The problem at this site is how to hold a β-strand that runs out to the end of a protein chain, offering backbone hydrogen bonds amid a mix of hydrophobic and charged side chains. The target is an ATP-dependent protease peptidase subunit from Alphaproteobacteria, possibly just one domain of it, and the binder is a 64-residue miniprotein. All structures and outcomes here are model predictions, so experiments could tell a different story.

Target sequence: MKTVWMALGLVALCGSAAAQSACDWGNMRSEGSDENRELVVTNAVGDRSARLYWIDFDGKPVFYAEIPPNGRHVQQTLRRHVWIAENSYGYCDVIFTVENNVEIVIR

Starting binder: LVVVPYPRDPDRNGPYVFYVYDARGRLLRAYVARTPEERRRARREARRALRQIRREDPDLFRVQ

The predicted pose of the binder on its target:
């Protein structure tokens, strides 16, 4: 019986940024590129999912994947694109710009 | 090269993410750790990855 909870969908009611990441990426944003890269995210946490967001060319977060406990997600991307990984409790795990093929491991 | 940044999480003591960069500062790996015990494991994993990548692709660690 969480009254505030019921105001939740609440959370989306007033068009809030409920889907927005808890990370603070400042003025970072993806830049155009034709150089393909691979991003691998391994969620090594057994009881929590992780969420993957892309920061678009205007600096706005776009949800891309929820990675289940013990899951592995392969994401095709481009050099100079910006990504965020966070846990299901809303804490920011990592913010990065893609330059190499990259692997993120969440424990 | 392993870089240990600080996420500001008052419930967690010390570094939260261990990064492995190439010689030009471009990210190769990140190991996120949420507890002190997992932090020790993540540091070991990052150091091991650095050694392995240096062996398998040494050009990533050569400054031109």
């Amino acid at each position: 019986m969480k009254t505030v909870w019921m105001a939740l969908g609440l959370v989306a009611l007033c068009g809030s940024a409920a889907a927005q990441s808890a990370c603070d990426w400042g003025n970072m944003r993806s830049e155009g590129s034709d150089e393909n890269r691979e991003l691998v995210v391994t969620n090594a946490v057994g009881d929590r999912s992780a969420r993957l967001y892309w920061i678009d060319f205007d600096g706005k977060p776009v949800f891309y994947a929820e990675i289940p406990p013990n899951g592995r997600h392969v994401q095709q991307t481009l050099r100079r694109h910006v990504w965020i990984a966070e846990n299901s409790y809303g804490y920011c795990d990592v913010i990065f710009t893609v330059e190499n093929n990259v692997e993120i491991v969440i424990r | 090269l392993v870089v240990v940044p600080y996420p500001r999480d008052p419930d967690r003591n010390g570094p939260y993410v261990f990064y492995v960069y190439d010689a030009r500062g471009r990210l190769l790996r990140a190991y996120v750790a949420r507890t002190p015990e997992e932090r020790r494991r993540a540091r070991r994993e990052a150091r091991r990855a650095l050694r392995q990548i240096r062996r398998e692709d040494p050009d990533l660690f050569r400054v031109q």

The binder's third strand, residues 28 to 32, pairs with the target's E103 through R107. The loop before it meets target F96, E99, N100 and V102, and the binder's helix reaches target R107. Each variant is made from, and compared with, the parent sequence, meaning the best design up to that point.

We begin with Y to N at position 16 and L to N at position 60. The binder's Y16, in its second strand, has no lasting target contact, and its loop residue L60 only grazes target N100. The pair is predicted to be strongly deleterious, and the model cannot place the binder reliably. Losing large hydrophobic side chains may undermine the binder's own fold, though neither mutation can be singled out.

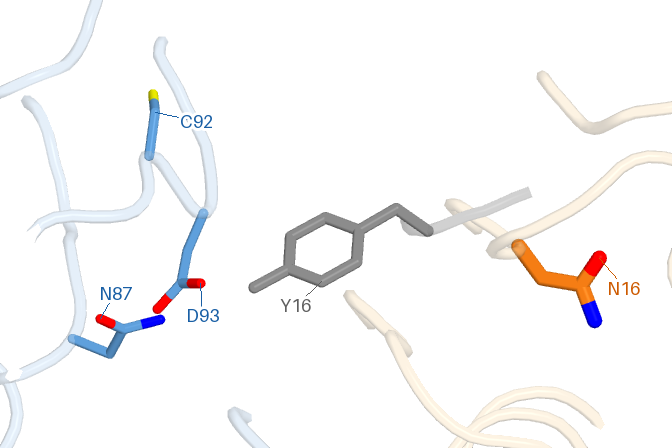
Y to N at position 16 on the parent pose near target N87, C92 and D93, with the old side chain gray, the new one orange and target residues blue. These views use one predicted model apiece and draw its polar contacts as dashes; the text counts only contacts that most of the models share.

Next is L to N at position 27, where the loop leucine rests on target F96 and V102 and its backbone hydrogen-bonds to target N100. The modelled interaction gets much weaker, with no dependable pose. Asparagine is close to leucine in size, so polarity is the likely trouble: an amide is a poor partner for a hydrophobic patch.

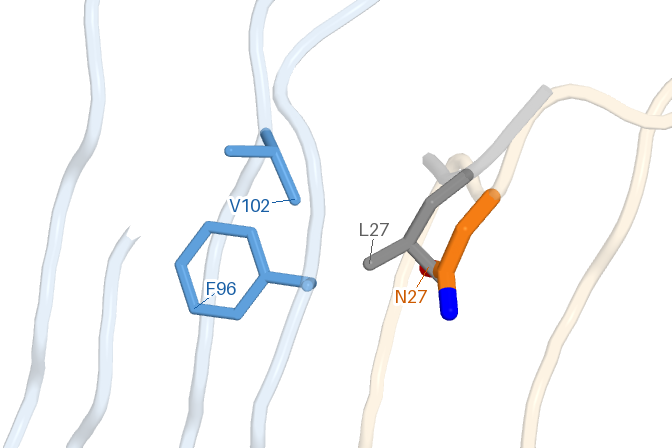
L to N at position 27 on the parent pose, beside target F96 and V102.

In the helix, E to D at position 38 shortens an acid that lies against target R107. This variant comes out ahead in the prediction and becomes the parent sequence. D38 keeps that contact while the pose shifts: binder V32 now touches target V94, binder R34 hydrogen-bonds to the backbone of target C92, and binder R26 comes near the like charge of target R79. The shorter acid may let the partners settle together more comfortably.

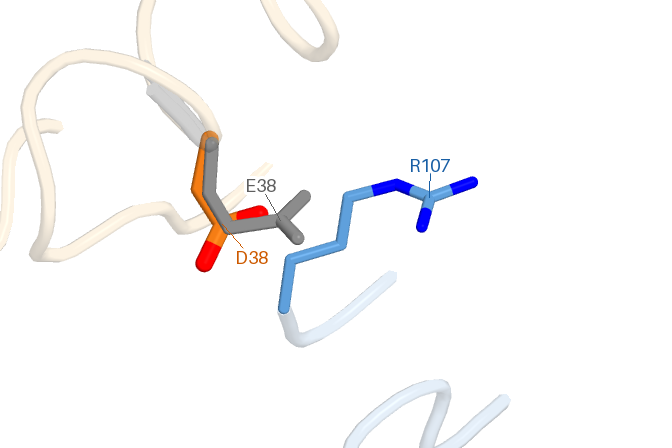
E to D at position 38, with target R107.

The following variant combines P to K at position 5, in the first strand, with I to F at position 53, in the helix. Neither original residue is in steady contact with the target. The combination is predicted to boost binding, and both mutations are carried forward. The pose moves again, yet neither new side chain engages the target. Removing proline from a strand could help the fold, as could a larger hydrophobic residue in the helix, but the two are not tested separately.

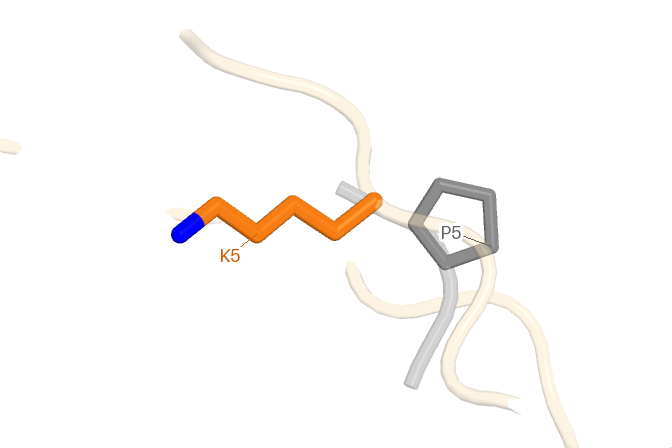
P to K at position 5, with no target residue near enough to draw.

On the pairing strand come A to G at position 30 and Y to E at position 31. The backbone of binder A30 bonds to target E103 and V105, and binder Y31 leans on target V105. By the model, this variant is far less likely to bind, and its placement is uncertain. Glycine may loosen the strand, while glutamate replaces an aromatic surface with a charge.

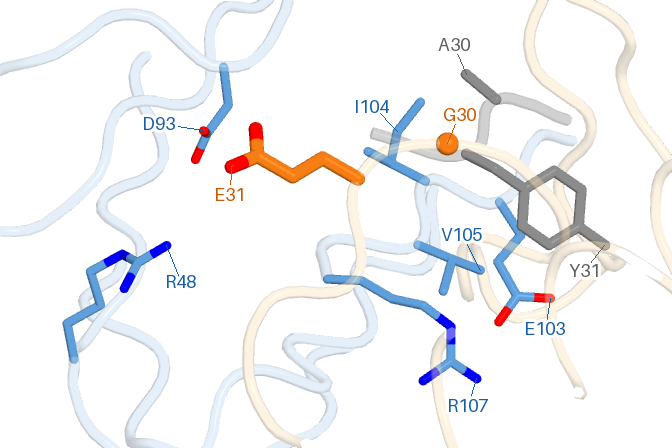
A to G at position 30 and Y to E at position 31 on the parent pose, with target residues including E103, I104 and V105.

R to H at position 29 and E to D at position 45 alter the binder's salt bridges to target E103 and R107, respectively. The variant falls far behind in the prediction. H29 still touches E103 but forms no salt bridge, whereas D45 keeps its own. The lost charge pair is the visible suspect, although the shorter acid could also contribute.

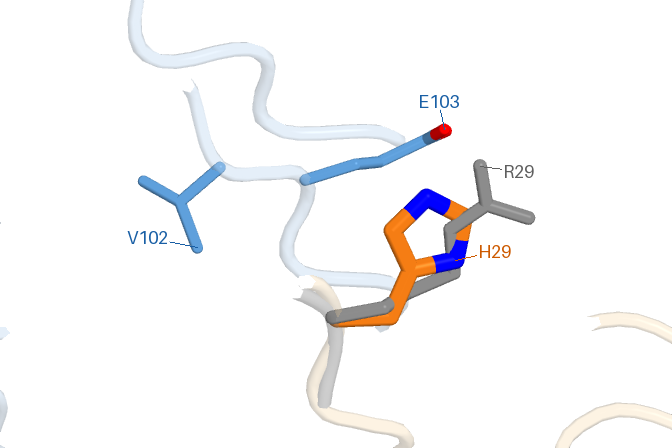
R to H at position 29, with target V102 and E103.

V to N at position 17 changes a second-strand residue that just brushes target D93. It is predicted to be deleterious. N17 gains a hydrogen bond to the D93 backbone, and binder V32 loses touch with target V94. Perhaps the new bond does not repay the loss of valine's hydrophobicity and preference for strands.

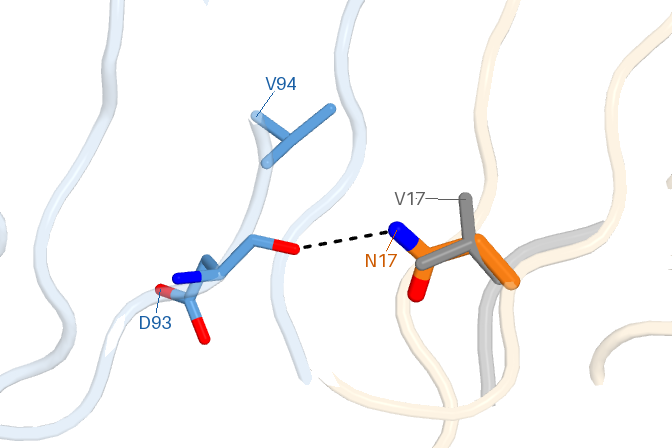
V to N at position 17, with target D93 and V94.

L to A at position 28 trims a residue that sits against target N100 and pairs through its backbone with target E103. The mutation is predicted to diminish binding sharply, and no convincing pose emerges. Alanine can make the same backbone bonds, so the leucine side chain probably supplies packing that holds this end of the strand in place.

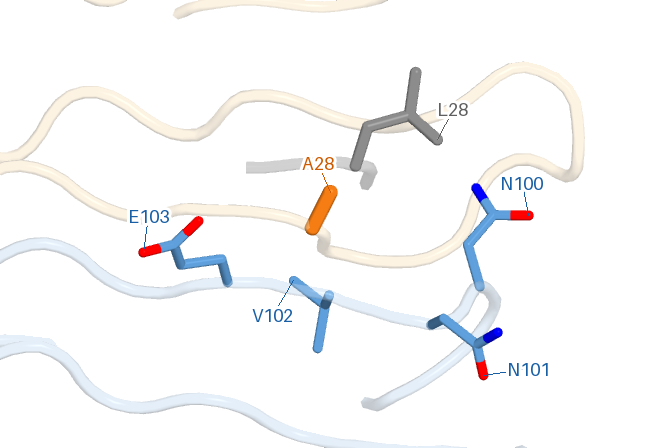
L to A at position 28 on the parent pose, with target N100 through E103.

Another variant takes L to K at position 28, that same neighbor of target N100 and E103, together with R to L at position 12, a loop site with no regular target contact. The modelled interaction weakens greatly. K28 retains leucine's contacts, L12 makes none, and binder E45 adds packing on target R107, so the contacts do not explain the drop. Along with the alanine result, it suggests that position 28 needs hydrophobic bulk, though position 12 may share the blame.

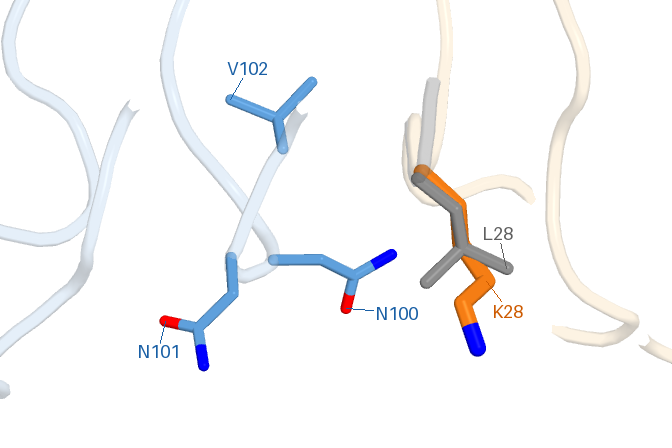
L to K at position 28, with target N100, N101 and V102.

Then come R to I at position 34 and D to W at position 38. The binder's loop residue R34 forms a salt bridge with target D93 and bonds to the target C92 backbone, while its D38 touches target R107. The pair comes out behind in the prediction. I34 instead lies on target I106 and R107 and bonds backbone to backbone with the latter; W38 stays on R107, and binder R41 leaves it. The added hydrophobic surface seems not to make up for the charged groups removed.

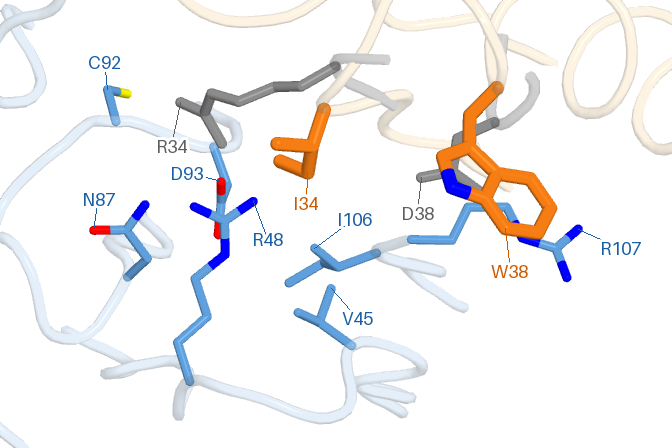
R to I at position 34 and D to W at position 38, with target residues including C92, D93, I106 and R107.

R to W at position 12, which has no stable target partner, accompanies A to R at position 30, whose backbone pairs with target E103 and V105. This is predicted to be highly deleterious, leaving the binding mode unresolved. A long arginine may crowd the strand junction, but the tryptophan's effect is unknown.

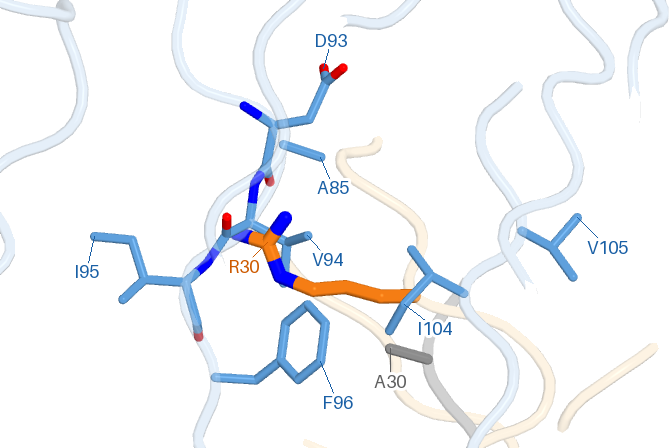
A to R at position 30 on the parent pose, with target residues including V94, F96 and I104.

Y to H at position 19 affects a second-strand residue in light contact with target V94. With it comes R to K at position 26, a loop residue that lies on target E99, bonds to target N100 through its backbone and sits near target R79. The variant is much less likely to bind, by the model, which finds no trustworthy pose. Both mutations are chemically modest, so side-chain size and shape may matter at one or both sites.

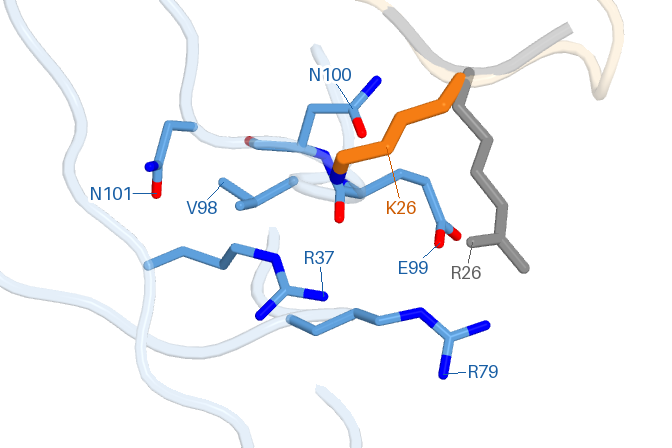
R to K at position 26 on the parent pose, with target residues including R79, E99 and N100.

D to Y at position 9, in a loop and without steady target contact, is paired with A to E at position 30, the backbone partner of target E103 and V105. The prediction puts this variant well behind and cannot settle on a pose. Glutamate would bring a charge close to hydrophobic target residues. Glycine, arginine and glutamate at position 30 all fit a preference for alanine, though each comes with another mutation.

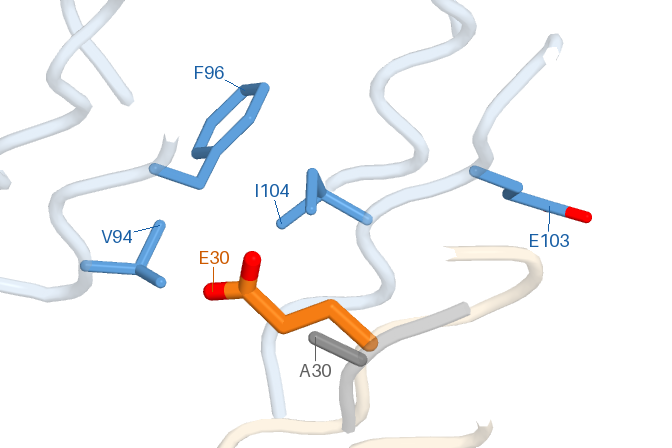
A to E at position 30 on the parent pose, with target V94, F96, E103 and I104.

P to R at position 15 replaces a loop proline resting on target D93, and L to S at position 27 replaces the leucine on target F96 and V102. Together they are predicted to diminish binding severely, and the docking becomes unreliable. Like asparagine, serine would cover the hydrophobic patch poorly, which could account for the result whatever the arginine does.

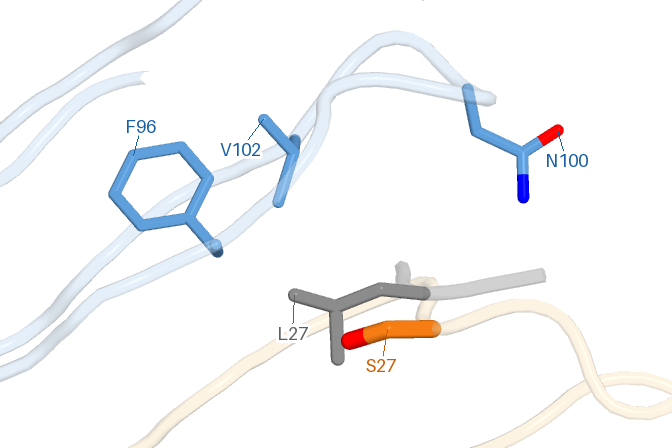
L to S at position 27 on the parent pose, with target F96, N100 and V102.

E to L at position 45 removes the helix's salt bridge to target R107. The modelled interaction becomes far weaker, with no secure placement. As the only mutation, it points to a need for this acid. The earlier aspartate variant keeps the bridge but also changes position 29, so whether glutamate's length matters remains open.

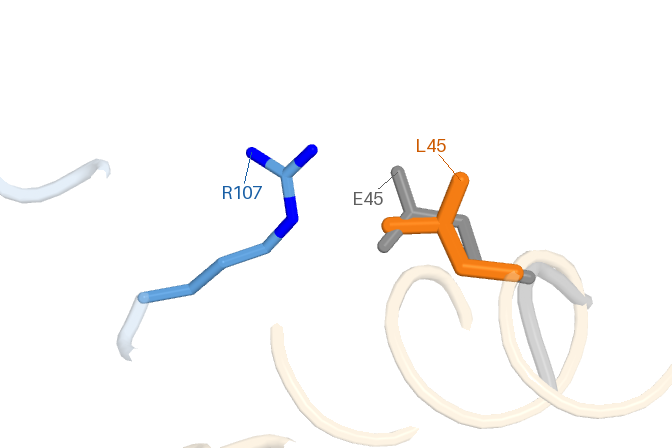
E to L at position 45 on the parent pose, with target R107.

In the loops, P to D at position 15 changes the proline against target D93, and D to E at position 22 lengthens a residue hydrogen-bonded to target N100. The pair is predicted to be very deleterious and yields no credible pose. Both replacements tried at position 15 give up proline's rigidity, and this one also puts acid beside acid. Glutamate at position 22 could separately overshoot its partner.

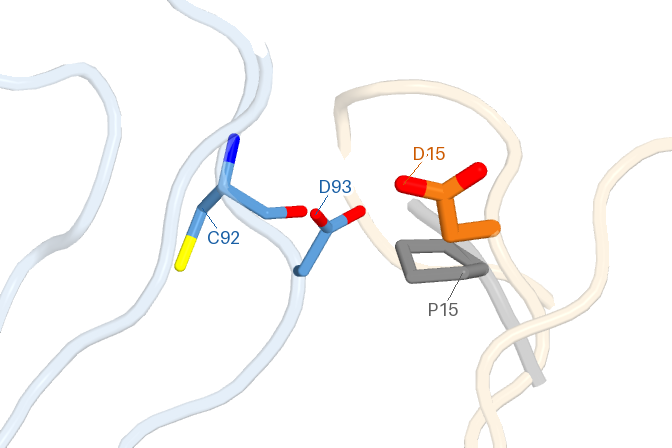
P to D at position 15 on the parent pose, with target C92 and D93.

D to P at position 9, in a loop, comes with Q to E at position 52, in the helix; neither old residue holds a target contact. The variant is predicted to be beneficial and takes over as the parent sequence. The new residues also make no steady contact, but binder D11 and N13 now rest on target Y91, while the V32 contact with target V94 and the R34 bond to target C92 disappear. Proline may shape the loop toward Y91, although E52 could contribute too.

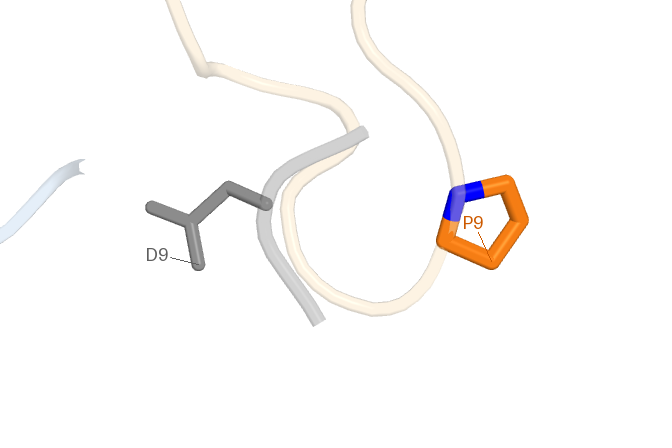
D to P at position 9, with the old binder laid onto the new pose and no target residue near enough to draw.

Y to L at position 31 changes the tyrosine on target V105, and R to K at position 41 changes a helix arginine lying against target R107 despite their like charges. This variant comes out far behind in the prediction. L31 still touches V105 and binder V32 regains target V94, but K41 has no lasting contact. Arginines can stack their flat guanidinium groups, which lysine cannot do; that loss, or the missing aromatic ring, may be responsible.

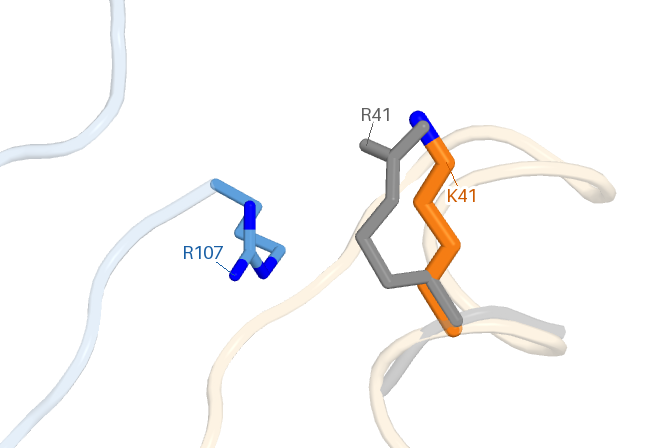
R to K at position 41, with target R107.

V to R at position 3, in the first strand, joins P to G at position 10, in a loop. Neither original residue steadily touches the target. The modelled interaction gets considerably weaker. The replacements make no contacts either; binder D11 leaves target Y91, and binder V32 recovers target V94. Glycine may relax the loop, or arginine may disturb the binder's sheet. The V94 contact, present here and absent from the parent sequence, is evidently a poor guide to outcome.

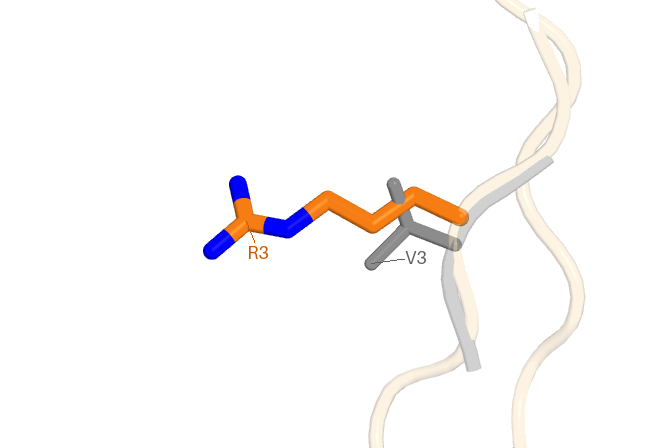
V to R at position 3, with no target residue near enough to draw.

The best design overall carries P to K at position 5, D to P at position 9, E to D at position 38, Q to E at position 52 and I to F at position 53. It comes out far ahead of the start in the prediction, with a confidently modelled interface, although D38 is the only new residue that touches the target.

Final binder: LVVVKYPRPPDRNGPYVFYVYDARGRLLRAYVARTPEDRRRARREARRALREFRREDPDLFRVQ

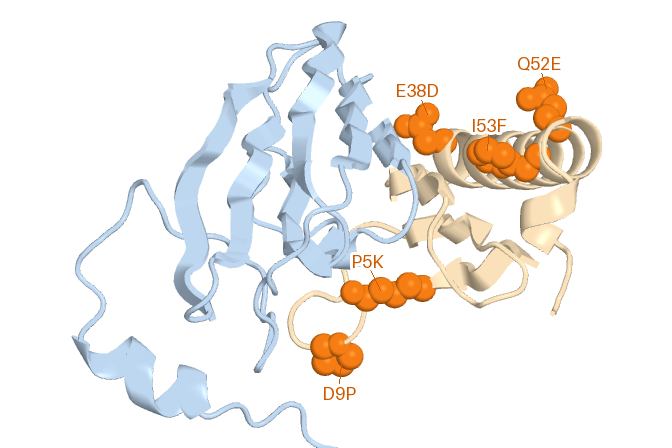
The whole final complex, with the target pale blue, the binder pale orange and side chains that differ from the start as orange spheres.

For this target, the predictions favor a binder strand at positions 28 to 32 that pairs with target E103, V105 and R107. The clearest side-chain preferences are a hydrophobic leucine at binder position 27 over target F96 and V102, leucine's bulk at 28, an acid at 45 for target R107, and aspartate over glutamate at 38. Valine also does better than asparagine at binder position 17.

Paired mutations give softer support for a small alanine at binder position 30, an aromatic at 31 on target V105, arginines at 29 and 34 for target E103 and D93, and arginine at 41 against target R107. They also favor keeping binder D22 and R26 near target N100, and prolines at 9, 10 and 15 around the loop that meets target Y91 and D93. The changes to avoid, by these predictions, are polar residues on the hydrophobic patch, glycine or bulky charges at binder position 30, broken salt bridges, and loss of hydrophobic or rigid residues that may support the binder's fold.